The target was a SET domain-containing protein from Bacteroidota, or possibly one domain of it.

Target sequence: MPSSKRLFVKTSSLPNAGKGLFTKVAIAKKEIVTEYTGDLLTWKEVEDDADNGYIFHINDEAVIDASRHPKSFGRYANDAAGLQRVKGIRNNAEYIEEGTRVYLVAKTDIPAGSEIFVSYGPQYWKQVRENIRFDREAAKEKSGR

Starting minibinder sequence: NRLLDLFLKHLARILDNMEESTEVAAFQLLTQNFMQVARRFRRELRESGISEEEKAAYRAQLEGLEVRLRETFVEFKKAQKAARAAAGGQ

Computed backbone of the complex, before any changes:
């Protein structure tokens, strides 16, 4: 069954998280939710495309660029532990690499209608806060003349 | 150059956080963050009034961090593969 028959995108359950990925059907633990589809390129081919938030890096010889693939549903999954935790929302999926293919896979049973969440972990959210501090410091240095 | 030094320190900090990360999604997003900050660094370097010799030294430091990014990525993939094999080995 195509991913568009099983999945849909709408505003995330998390405040200020933009779009999120949702399932129309129940998904069993360890079942593949969807593939992270896109153009298979090399790291060198994308190294200058820093504004592209839809690159999944596998290794020096393989990245997946989903930027031109709006139906690549894997690009929409959020982290339940975001900057503002919402009670009762938990991460329920993970990315799994098989060769040069990437899958979003259920970590738990996921009821129909649920949002799909993957963990970004505490180091990512720490870095988000550090980026804010850095931007403030860099702007101050540029204006200190 | 204080601004360029701030950029290099920040890039190194992103790599520190990547080395401590255990989550695939985080690793992908931190890689993107590194590349975005590196592009901003290249722009600031290009627009700086420092000598070409000094610019070359800054480029070499960025290149060293980019090598470290690739090495960090290889180590993460090895750890992830090992963790999956252990979880599935029954």
């Amino acid at each position: 069954m195509p991913s568009s028959k099983r999945l849909f995108v709408k505003t995330s359950s998390l405040p200020n998280a933009g779009k999120g990925l949702f399932t129309k059907v129940a998904i069993a633990k360890k079942e593949i939710v969807t593939e992270y589809t896109g153009d298979l390129l090399t790291w060198k081919e994308v190294e200058d495309d820093a504004d592209n938030g839809y690159i999944f890096h596998i290794n020096d010889e393989a990245v997946i660029d989903a930027s031109r693939h709006p139906k690549s549903f894997g690009r929409y999954a959020n982290d339940a532990a975001g900057l503002q935790r919402v009670k009762g929302i938990r991460n329920n999926a993970e990315y799994i690499e098989e060769g040069t293919r990437v899958y979003l896979v259920a970590k738990t049973d996921i009821p129909a209608g649920s949002e799909i969440f993957v963990s970004y972990g505490p180091q990512y959210w720490k870095q988000v806060r550090e980026n804010i501090r850095f931007d403030r410091e860099a702007a101050k240095e540029k204006s200190g003349r | 150059n204080r601004l360029l030094d701030l950029f290099l320190k920040h890039l190194a900090r992103i790599l520190d956080n990547m080395e401590e990360s255990t989550e695939v999604a985080a690793f992908q997003l931190l890689t993107q963050n590194f590349m975005q900050v590196a592009r901003r660094f290249r722009r600031e370097l290009r627009e700086s009034g420092i000598s070409e010799e000094e610019k070359a030294a800054y480029r070499a430091q960025l290149e060293g961090l980019e090598v470290r990014l690739r090495e960090t990525f290889v180590e993460f993939k090895k750890a992830q593969k090992a963790a999956r094999a252990a979880a599935g080995g029954q």

All structures and outcomes below were computed, not measured, with each variant judged at its predicted interface.

The first change was T31L, and predicted binding improved. In the binder's second helix, threonine and leucine both lay against the target's W43 and H57, but the larger, nonpolar leucine probably covered those rings better. Binder M35 also shifted from target E47 to W43. T31L was carried forward.

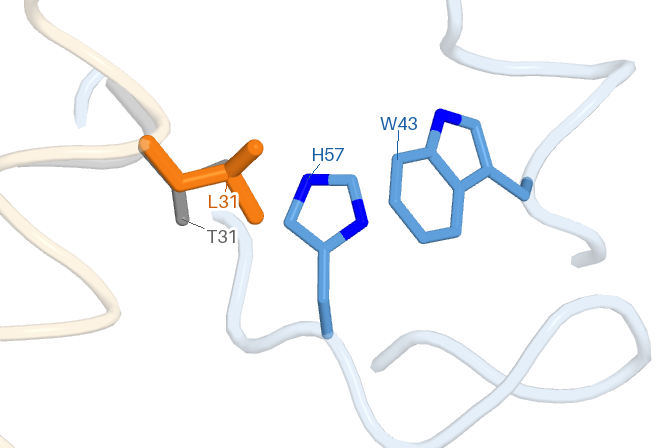
T31L beside target W43 and H57, with the old side chain gray, the new one orange and target residues blue. Only one of the repeated predictions is pictured each time, with dashes for its possible hydrogen bonds; the text follows the consensus of the predictions, so the two can differ.

With R13H and R39K installed, the binder was predicted to be superior, and both changes were kept. In the first helix, H13 stayed against target E130, giving up arginine's salt bridge but removing a positive charge near target R133. In the second, K39 preserved the contact with target A50 and the salt bridge to D51. Reduced repulsion may have helped, though neither change was tried alone.

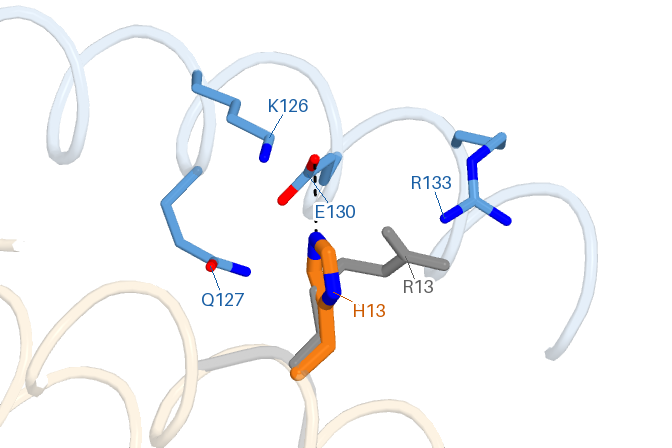
R13H with target K126, Q127, E130 and R133.

For the A25F variant, the modelled interface bound worse than that of the best design so far. Alanine in the second helix sat against target Y95 and Y120, and phenylalanine also reached F56 and V118. However, binder E23 lost target S119 and Y120, and binder V24 lost Y95, suggesting that the ring displaced its neighbours.

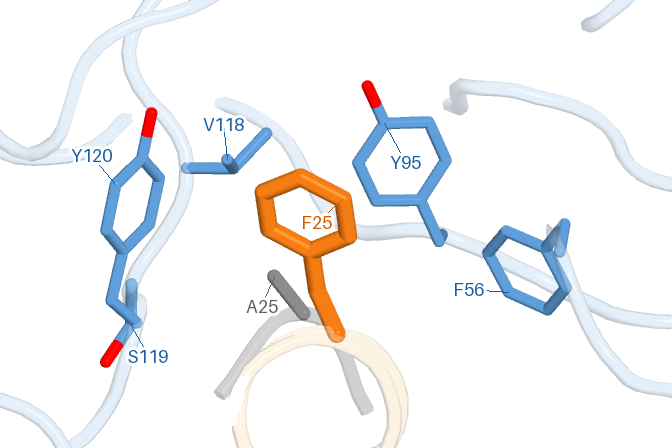
A25F among target F56, Y95, V118 and Y120.

Changing the binder by Q32H had no net effect on predicted binding. This second-helix glutamine hydrogen-bonded to the target backbone at A50 and N52. Histidine kept the N52 bond and rested along the loop from D51 to G53, apparently an even trade. Q32 was retained.

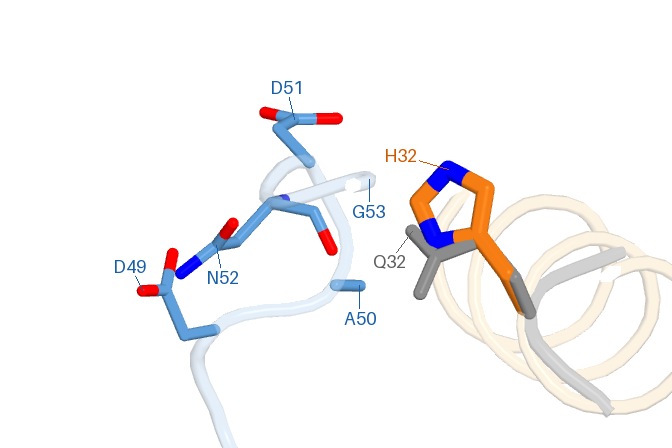
Q32H beside target residues D49 to G53.

Next came Q32R with F73Q, and predicted binding worsened. R32 bonded to the target backbone at G53 instead of A50 and N52. In the third helix, F73 had touched target W43, H57, I58 and N59, whereas glutamine reached only H57, with a hydrogen bond. Lost aromatic packing was a plausible cause, but the two effects could not be separated.

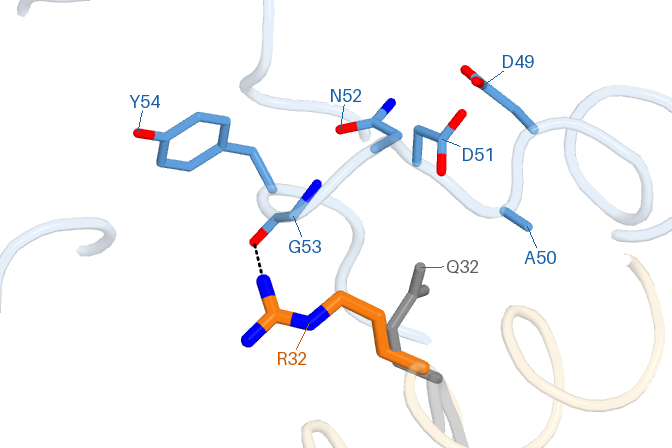
Q32R beside target residues D49 to Y54.

With R40N in place, the binder was predicted to be inferior. Arginine in the second helix formed a salt bridge with target D135, while the shorter, neutral asparagine found no lasting partner. Losing that charge pair probably mattered, although binder R70 and F73 also lost contacts.

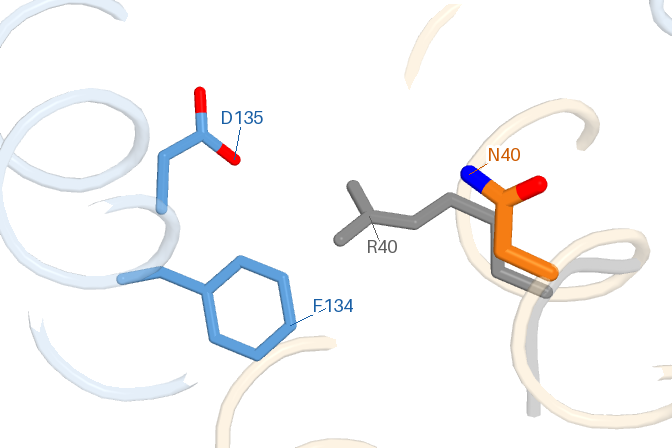
R40N near target F134 and D135.

For the H10K variant, computed binding was far worse. Histidine in the first helix nestled against target E130, N131 and F134 and hydrogen-bonded to N131. The lysine variant could not be placed reliably on the target, so there were no new contacts to interpret. A long, charged side chain may have fitted this site poorly.

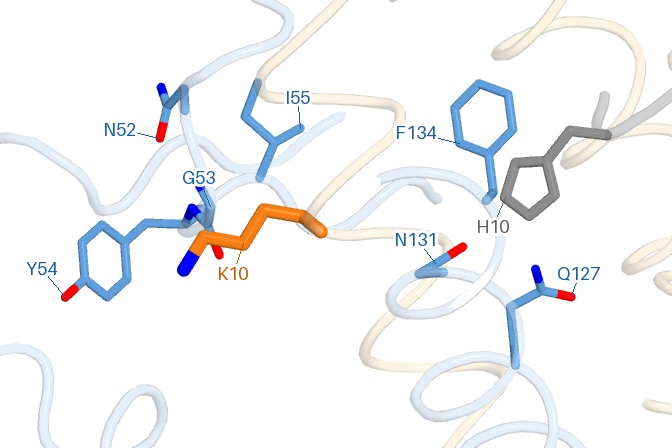
H10K laid onto the earlier design's pose, near target Q127, N131 and F134.

The binder was then changed by R70V, and a large predicted impairment followed. From the third helix, arginine had lain against target W43 and formed salt bridges with E47 and D60. Valine offered neither the reach nor the charge, a likely explanation, though the variant's position on the target was too uncertain to confirm it.

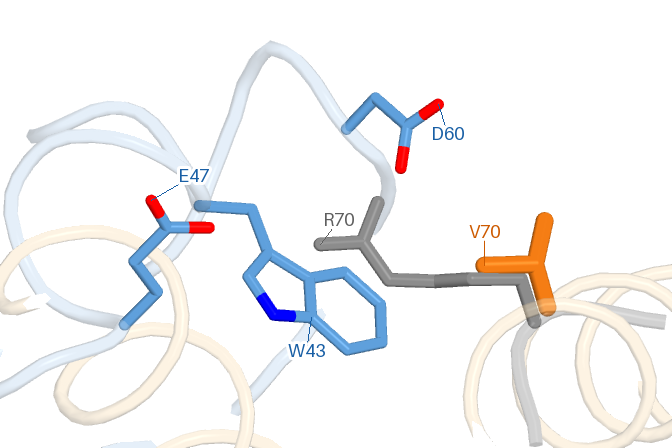
R70V laid onto the earlier design's pose, near target W43, E47 and D60.

When the change was K77R, predicted binding weakened. At this third-helix position, both residues touched target I58 and paired with E97, but the hydrogen bond to the target backbone moved from H57 to I58. With charge conserved, lysine's smaller tip may simply have fitted the strand better.

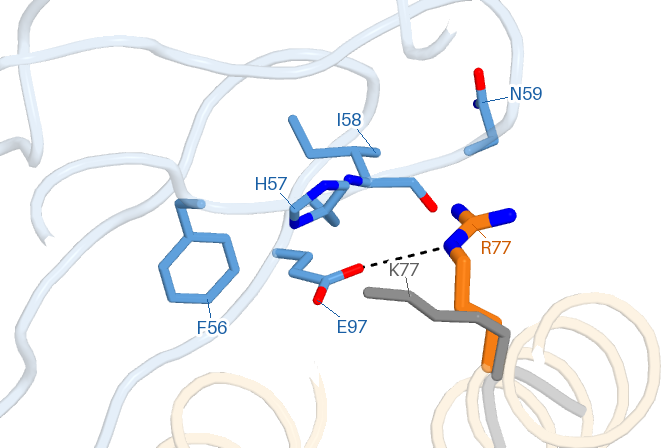
K77R with target H57, I58 and E97.

Carrying L6V and L31D, the binder was predicted to be far inferior. In the first helix, V6 kept target E137 and exchanged E141 for F134. D31 hydrogen-bonded to target H57 but lost W43, as did binder F73. A carboxylate in this aromatic patch was the likelier culprit, consistent with the result for T31L, although neither change was isolated.

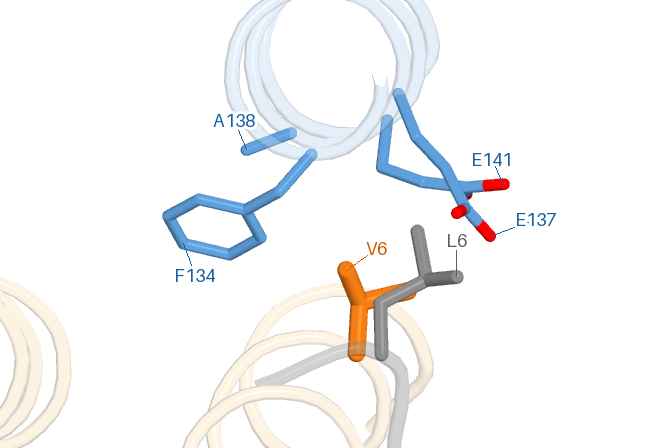
L6V with target F134, E137, A138 and E141.

For the F73Y variant, the modelled interface bound far worse. Tyrosine added hydrogen bonds to the target backbone from H57 to N59 but no longer packed against I58. Binder K77 moved its backbone bond from target H57 to I58, and binder R70 lost its salt bridge to E47. Accommodating the hydroxyl apparently cost more than its bonds returned.

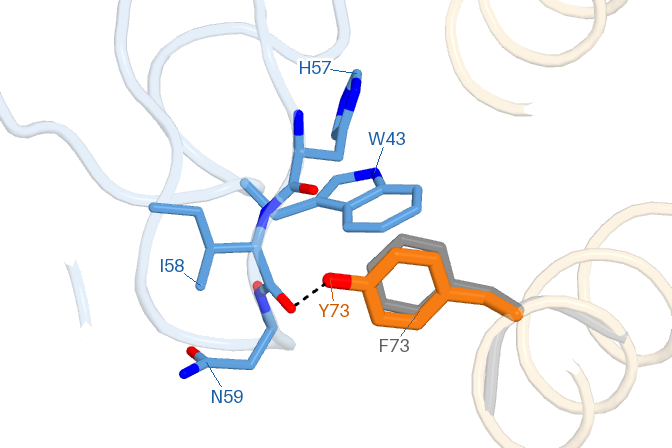
F73Y among target W43, H57, I58 and N59.

Changing the binder by A26G enhanced predicted binding, and this variant became the best design so far. Alanine in the second helix had pressed on target Y120, whereas glycine only grazed S119, Y120 and Y124. Binder N17 gained contact with target Q123, and binder E23 with G121, so removing the methyl group may have let the surrounding residues settle closer.

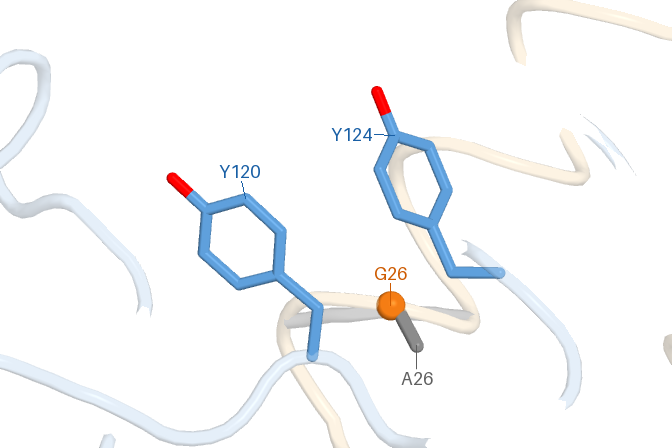
A26G beside target Y120 and Y124.

The next change was L30I, and predicted binding held. In the second helix, isoleucine kept leucine's contacts with target Y124 and Q127 and added Q123, while binder V24 lost target Y95. Either hydrophobic shape seemed adequate, and L30 stayed.

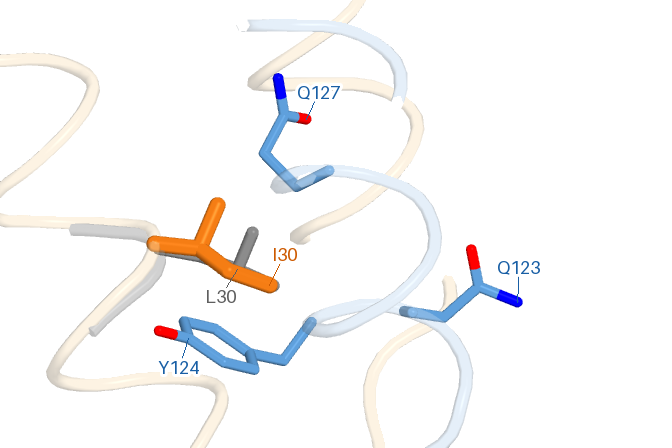
L30I with target Q123, Y124 and Q127.

With H10I and G26F installed, the binder was predicted to be much poorer. I10 kept target F134 but lost the hydrogen bond to N131. F26 spread across target Y120, Q123, Y124 and Q127, while binder I14, N17 and E20 lost their packing on those glutamines. The ring may have pushed the first helix away, but either change could have contributed.

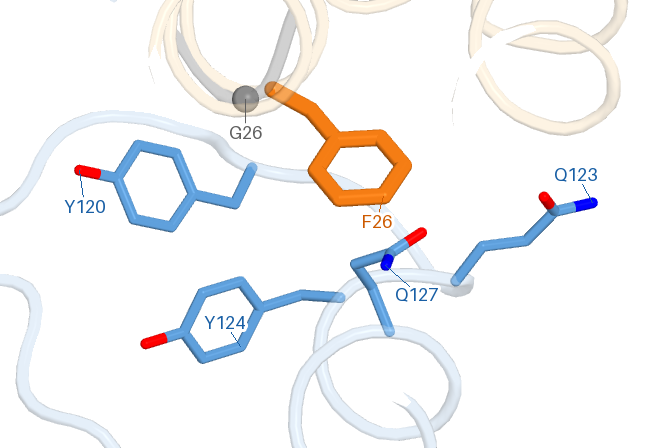
G26F among target Y120, Q123, Y124 and Q127.

For the H10N variant, the modelled interface bound about as well as before, and H10 was retained. Asparagine preserved the hydrogen bond to target N131 and the contact with F134, and added a bond to Q127. Alongside the lysine and isoleucine variants, this suggested that the position suited a compact polar partner for N131.

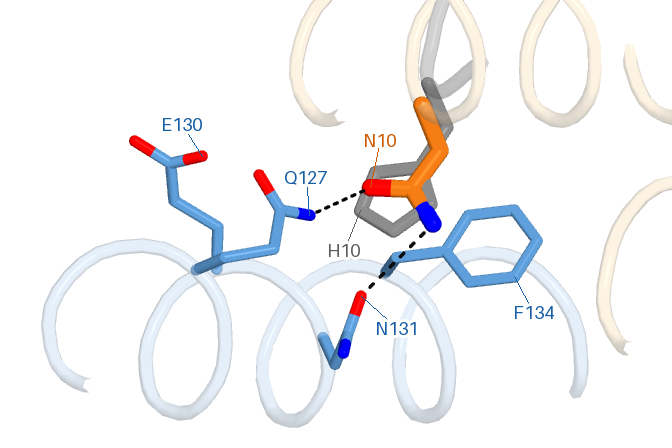
H10N with target Q127, E130, N131 and F134.

The binder was changed by E20Y and G26M, and predicted binding fell sharply. In the first helix, E20 had rested on target Q123, which tyrosine scarcely reached. M26 extended against target Y120, G121, Q123 and Y124, where glycine had made little contact. A penalty for bulk would fit every variant at position 26, though the contacts showed no clear crowding here and E20Y may have shared the blame.

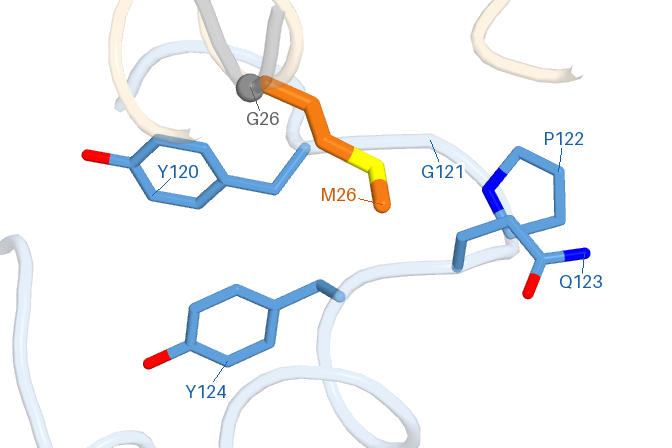
G26M beside target residues Y120 to Y124.

When the change was E20Q, predicted binding stayed level, and E20 was kept. Glutamine lay against target Q123 just as glutamate had, suggesting that the negative charge was dispensable.

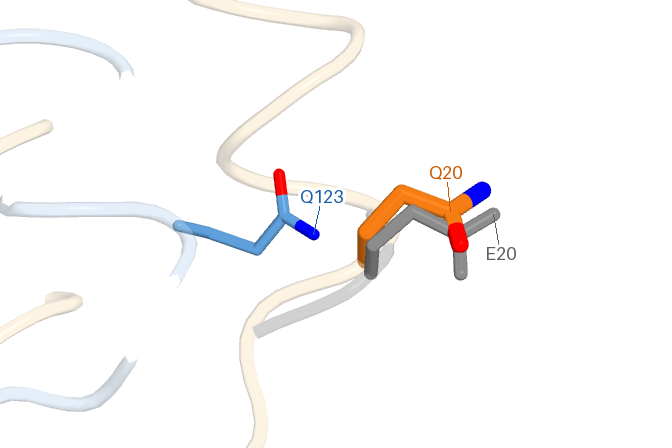
E20Q beside target Q123.

The best design overall combined T31L, R13H, R39K and A26G. Its interface was modelled with confidence, and it was predicted to bind far better than the starting design.

Final sequence: NRLLDLFLKHLAHILDNMEESTEVAGFQLLLQNFMQVAKRFRRELRESGISEEEKAAYRAQLEGLEVRLRETFVEFKKAQKAARAAAGGQ

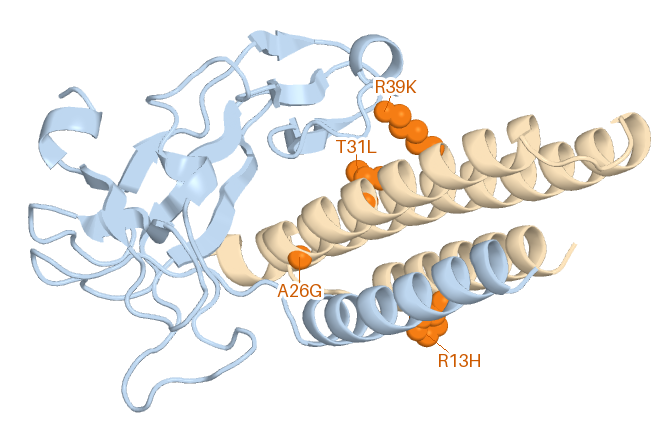
The whole final complex, with the target pale blue, the binder pale orange and side chains that differ from the start as orange spheres.

Taken together, the predictions favoured nonpolar cover for the target's W43 and H57, supplied by binder L31 and F73. Variants with more polar residues at either position fared worse, even when they added hydrogen bonds. The predictions also favoured positive side chains facing the target's acidic residues: binder R40 for D135, R70 for D60, and K77 for E97, where even arginine was a poorer substitute. Binder position 10 did best with histidine or asparagine, bonded to target N131 and resting on F134. Near target Y120, small binder residues were preferred, with alanine at 25 and glycine at 26.

H13 and K39 were favoured as a pair, while L30I, Q32H and E20Q were each tolerated without predicted gain. The things to avoid, by these predictions, were bulk at binder positions 25 and 26, lysine at 10, an acid at 31, a hydroxyl on the ring at 73, and short neutral replacements for R40 or R70.